A minibinder against a DUF1643 domain-containing protein

The target, a DUF1643 domain-containing protein: MSNYLANRLRAEGVLMHKTATLSDCGTYRYRLGREWGSGIGTTYGFIGVNPSTADADEEDATTRKWRGFVERWDGDGYEVVNLFAYRATDVKQLKAADDPFGPENGIHMRRFLEEVDVIVPCWGSLAKVPKEHHEYVRYTLAWLRAGRAGKPLKHLGLTKGGDPKHPLMLPYSTKLEDFT

The starting minibinder, 71 residues long: MSEEEYKAILEAVLKERGYSEEDVDDLLEVVKKHPQYRFLLDLISGDFGPYSEEDVKILEAILEEYRRKRR

The site on the target is formed mainly by two helical stretches, Asn105 to Glu114 and Glu132 to Ala146, with their neighbouring loops. It mixes aromatic, aliphatic and charged side chains. Nothing here has been assayed: all structures and effects on binding are model predictions.

Each candidate applies one or more script-chosen swaps to the baseline, the best design so far. Swaps always refer to the binder. The starting design is the first baseline, and the model cannot place it reliably on the target.

The first candidate combines p.Leu40Lys and p.Ile44Trp, replacing two aliphatic residues of helix 3 whose partners are unknown. Computed scoring places the pair below the baseline. The binding mode stays unresolved, and the cost of the new charge cannot be separated from that of the larger ring.

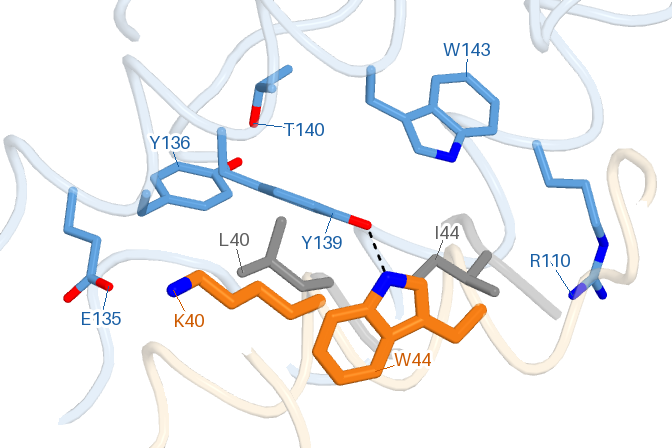
The swaps p.Leu40Lys and p.Ile44Trp, with old side chains in gray, new ones in orange and target residues, including Arg110, Tyr136, Tyr139 and Trp143, in blue. Dashes in these pictures mark polar contacts in a single prediction; the discussion ignores those that don't recur across predictions.

Also in helix 3, p.Asp42Leu removes an acid and p.Leu43Trp enlarges its hydrophobic neighbour, neither of which has assignable contacts. With both present, predicted binding appears diminished. No dependable pose emerges, and either swap could be responsible.

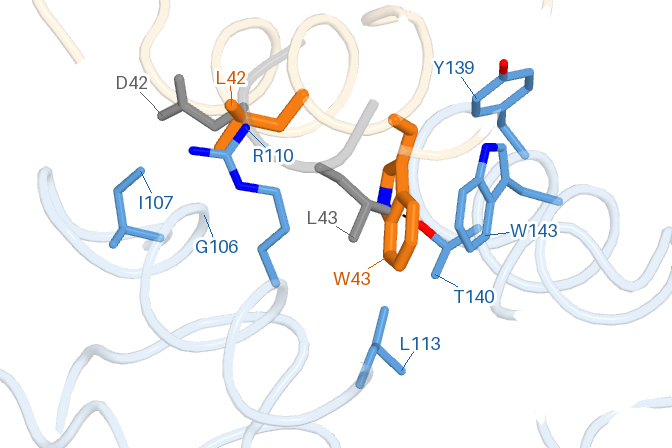
The swaps p.Asp42Leu and p.Leu43Trp, with target residues including Ile107, Arg110, Leu113 and Trp143.

On its own, p.Ile44Lys puts a long, positive side chain in place of the helix 3 isoleucine. The swap weakens modelled binding. There are no trustworthy contacts to consult, but the position may prefer a nonpolar group.

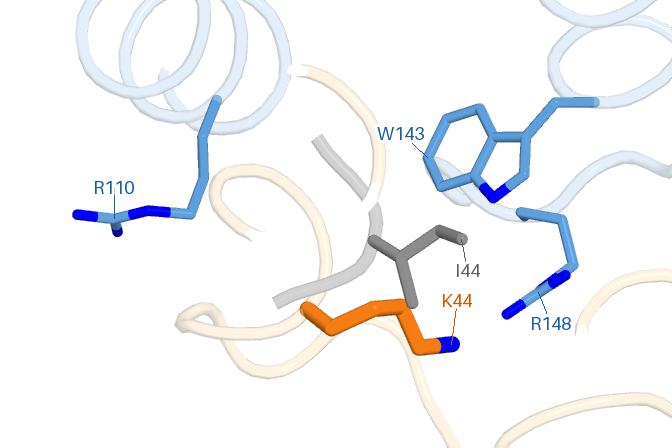
The swap p.Ile44Lys, with target Arg110, Trp143 and Arg148.

The pair p.Gln36Met and p.Arg38Ser replaces two long polar side chains early in helix 3. It yields a binder expected to grip the target less firmly than the baseline. Losing hydrogen-bonding groups or a positive charge could matter, though the placement is too uncertain to say which.

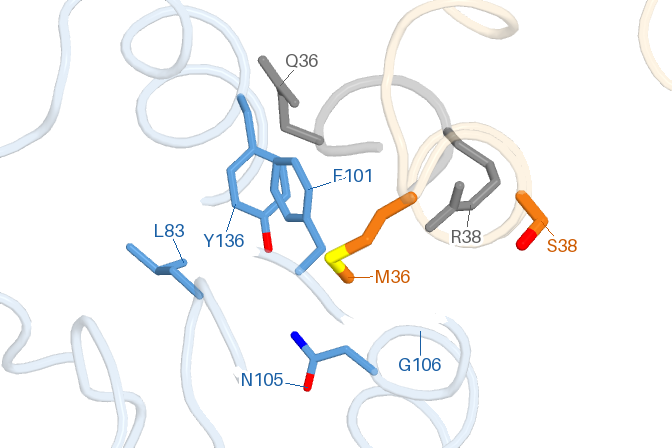
The swaps p.Gln36Met and p.Arg38Ser, with the old binder laid onto the new pose beside target Leu83, Phe101, Asn105, Gly106 and Tyr136.

With p.Ile44Val, the helix 3 isoleucine loses one carbon but stays branched and nonpolar. The prediction puts this candidate about level with the baseline, and isoleucine is retained. The pose is still uncertain, but comparison with lysine suggests that aliphatic character matters more here than exact length.

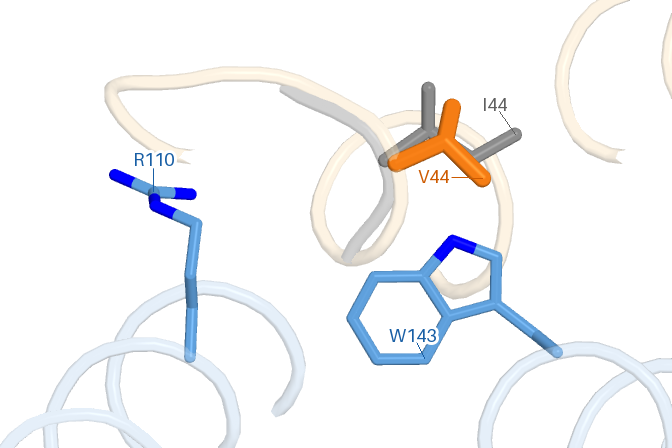
The swap p.Ile44Val, with target Arg110 and Trp143.

In helix 4, p.Glu54Arg reverses the charge of a glutamate with no established partner. In its presence, computed binding appears reduced. No reliable contacts explain this, though it suggests that a positive charge is not what the position needs.

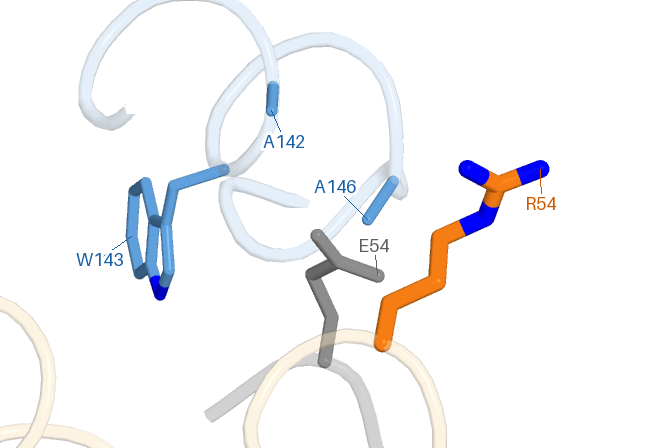
The swap p.Glu54Arg, with target Ala142, Trp143 and Ala146.

One turn along helix 4, p.Ile58Phe trades a branched side chain for an aromatic ring. It leaves predicted binding essentially unchanged and is not carried forward. The complex remains ill defined, but the position seems to tolerate either hydrophobic shape.

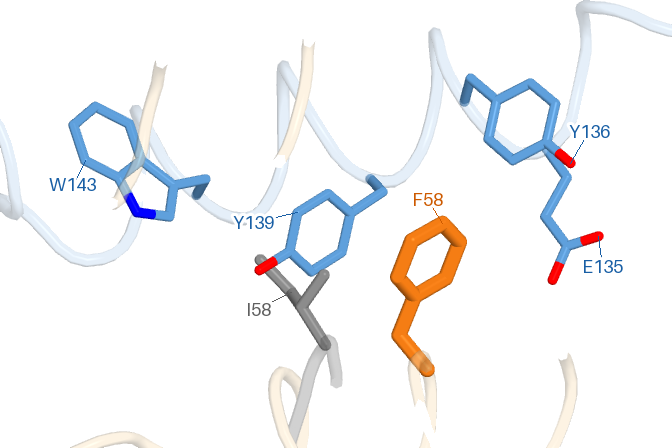
The swap p.Ile58Phe, with target Glu135, Tyr136, Tyr139 and Trp143.

The swap p.Asp42Val changes the helix 3 aspartate while leaving binder Leu43 alone. The resulting binder is modelled to hold the target less firmly than the baseline. Its contacts are unknown, but both candidates with a hydrophobic residue at 42 fare worse, so a polar or acidic group may be preferred.

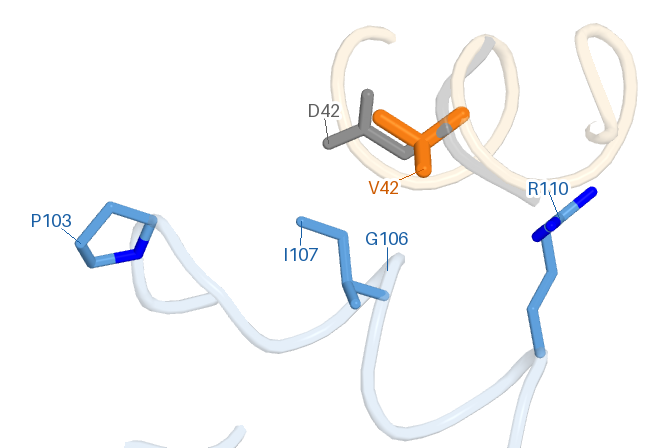
The swap p.Asp42Val, with target Pro103, Gly106, Ile107 and Arg110.

In the loop after helix 3, p.Gly46Asp adds an acidic side chain where there was none. The model ranks it below the baseline and offers no firm pose. Glycine allows backbone angles that other residues resist, and this loop may need that freedom.

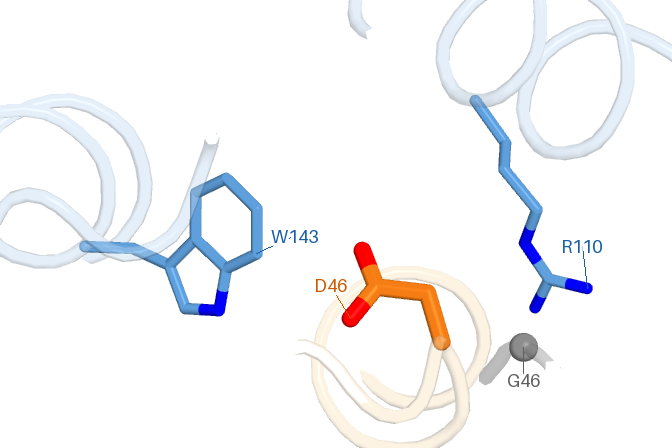
The swap p.Gly46Asp, with target Arg110 and Trp143.

In helix 1, p.Val13Leu slightly lengthens a nonpolar side chain with no known target partner. With leucine present, predicted binding appears unaffected, and valine stays. The placement is again unsettled, and the position may simply accept a conservative change.

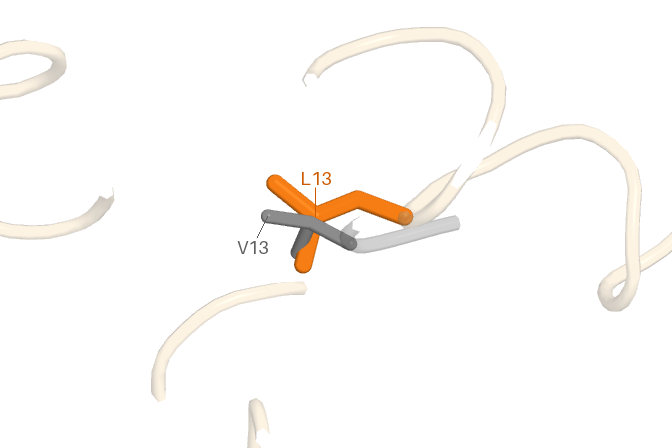
The swap p.Val13Leu, with no target residue near enough to draw.

The swap p.Tyr19Lys replaces an aromatic residue in the loop after helix 1 with a flexible cation. It is predicted to weaken binding. No interface contact accounts for this; the tyrosine might instead support the binder's own fold.

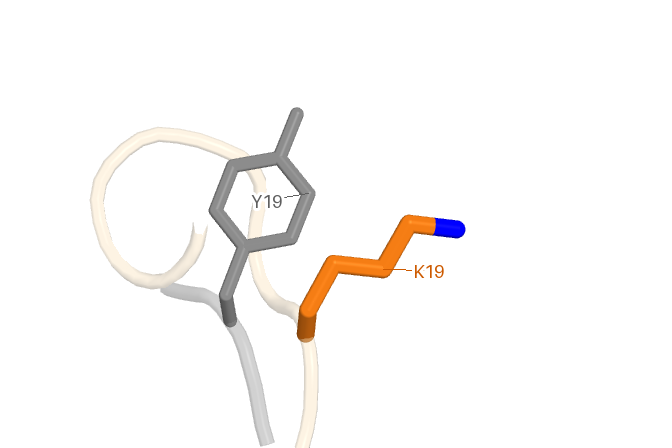
The swap p.Tyr19Lys, with no target residue within drawing range.

Back in helix 4, p.Glu54Ile replaces the glutamate, whose contacts are undefined, with a branched hydrocarbon. It yields a binder predicted to grip the target far more firmly, and this becomes the baseline. The model now settles on a pose, with binder Ile54 nestled against target Ala142, Trp143, Ala146 and Arg148. Two alanines and an indole ring make a largely nonpolar patch, which probably explains why isoleucine does better than either glutamate or arginine.

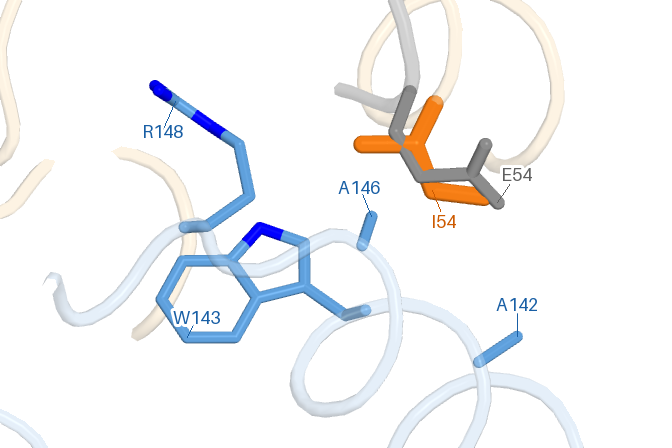
The swap p.Glu54Ile, with target Ala142, Trp143, Ala146 and Arg148.

The next candidate adds two loop swaps, p.His34Asn and p.Asp47Pro. Binder His34 has no persistent contact with the target, while Asp47 only grazes target Glu114. In their presence, modelled binding appears enhanced, and both join the baseline. Asn34 likewise finds no stable partner, but Pro47 rests against target Glu114. Elsewhere, binder Gln36 gains hydrogen bonds to target His133 and the backbone of Glu132, and binder Leu40 meets target Thr140. Proline may relieve repulsion between two acids and stiffen the loop, but neither swap is tested alone, so neither can take the credit.

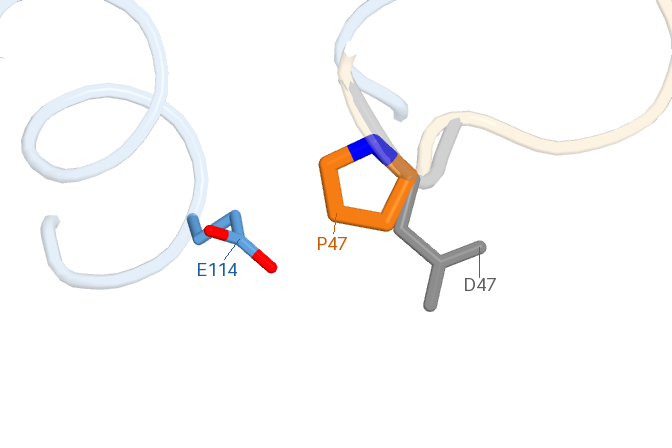
The swap p.Asp47Pro, with target Glu114.

At the end of helix 3, p.Ser45Tyr replaces a serine that hydrogen bonds to target Arg110. The swap greatly weakens predicted binding and is dropped. Tyrosine only brushes the arginine, and although binder Asp55 gains packing against target Arg148, binder Arg38 loses its hydrogen bond to the backbone of target Gly102. The ring probably carries the hydroxyl too far out to replace serine's bond, and its bulk may shift the helix.

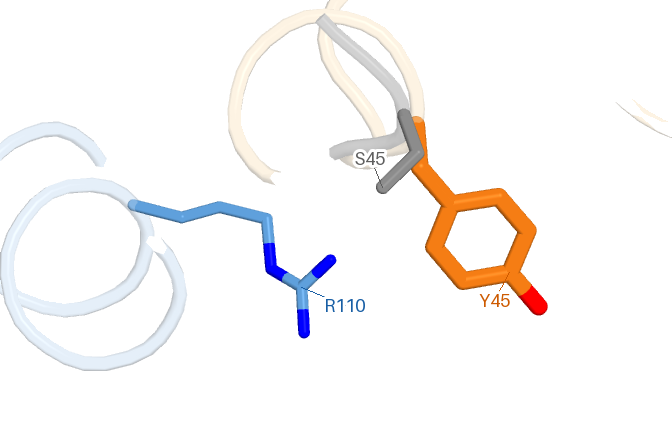
The swap p.Ser45Tyr, with target Arg110.

The swap p.Arg38Ala truncates a helix 3 arginine that forms a salt bridge with target Asp99 and a hydrogen bond to the backbone of target Gly102. This binder is expected to grip less firmly than the baseline, so arginine stays. Alanine makes no lasting contact, and binder Gln36 also loses its bonds to target Glu132 and His133. The arginine likely anchors this end of the helix, which fits the poorer result of the earlier pair containing serine at 38.

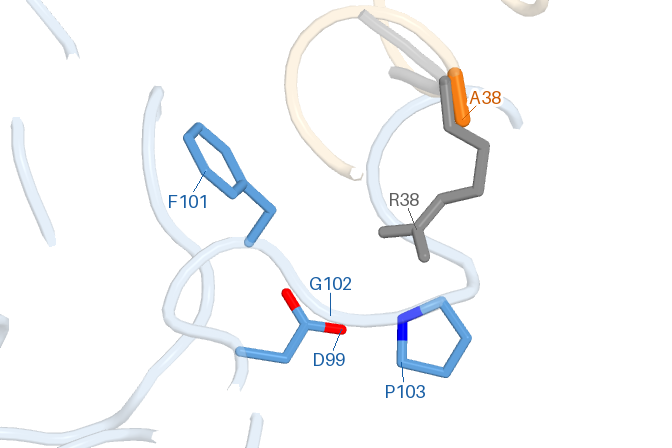
The swap p.Arg38Ala, with target Asp99, Phe101, Gly102 and Pro103.

Next door in helix 3, p.Tyr37Met puts a flexible thioether in place of a ring that leans on target Tyr139. Computed scoring places it above the baseline, and it is carried forward. Met37 lies against target Tyr136 instead. Binder Arg38, Asp42 and Ile44 gain packing with target Pro103, Ile107 and Trp143, respectively, while binder Pro35, Phe39 and Leu40 lose theirs with target Phe101, Tyr136 and Tyr139. The slimmer side chain may let the whole helix settle into a better fit.

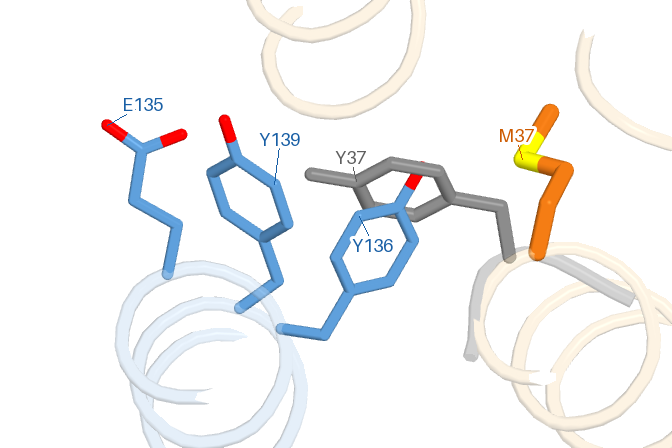
The swap p.Tyr37Met, with target Glu135, Tyr136 and Tyr139.

The best design overall carries p.His34Asn, p.Tyr37Met, p.Asp47Pro and p.Glu54Ile. Its predicted binding is far better than that of the start, and its interface is modelled with confidence.

Its sequence is: MSEEEYKAILEAVLKERGYSEEDVDDLLEVVKKNPQMRFLLDLISGPFGPYSEIDVKILEAILEEYRRKRR

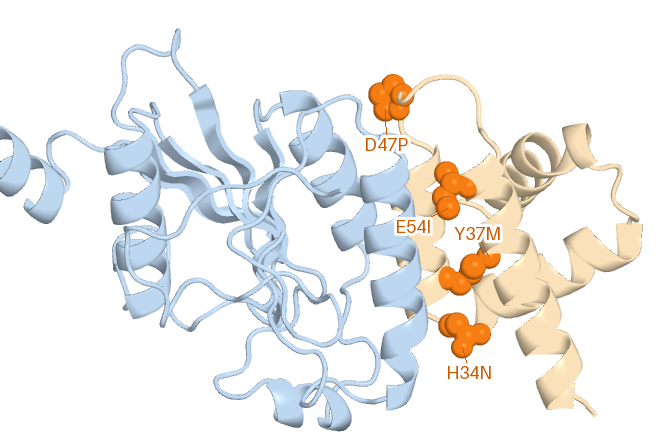
The whole final complex, with the target in pale blue, the binder in pale orange and side chains that differ from the start as orange spheres.

Against this target, the predictions favor a binder that covers the surface around target Trp143 with nonpolar side chains. The clearest case is binder position 54, where isoleucine far outperforms the charged residues tried. Binder Leu43, Ile44, Phe48 and Ile58 share that tryptophan, and valine at 44 or phenylalanine at 58 is tolerated, at least in the starting design. Methionine is preferred to tyrosine at binder position 37, where it joins Leu40 and Ile62 against target Tyr136. Binder Phe39, never varied, covers target Phe101 and Met109.

Around this core, the predictions favor well-placed polar groups: a long cation at binder position 38 for target Asp99, a small hydrogen-bonding residue at 45 for target Arg110, and aspartate over a hydrophobic residue at 42. In the final model, binder Gln36 bonds to target Glu132 and His133, while binder Asp55 and the loop backbone from 48 to 50 hold target Arg148. Binder Asn34 and Pro47 are supported only as a pair. The changes to avoid in the binder are charge at 54, lysine at 44 or 19, aspartate in place of Gly46, a shortened side chain at 38 and, especially, a bulky ring at 45.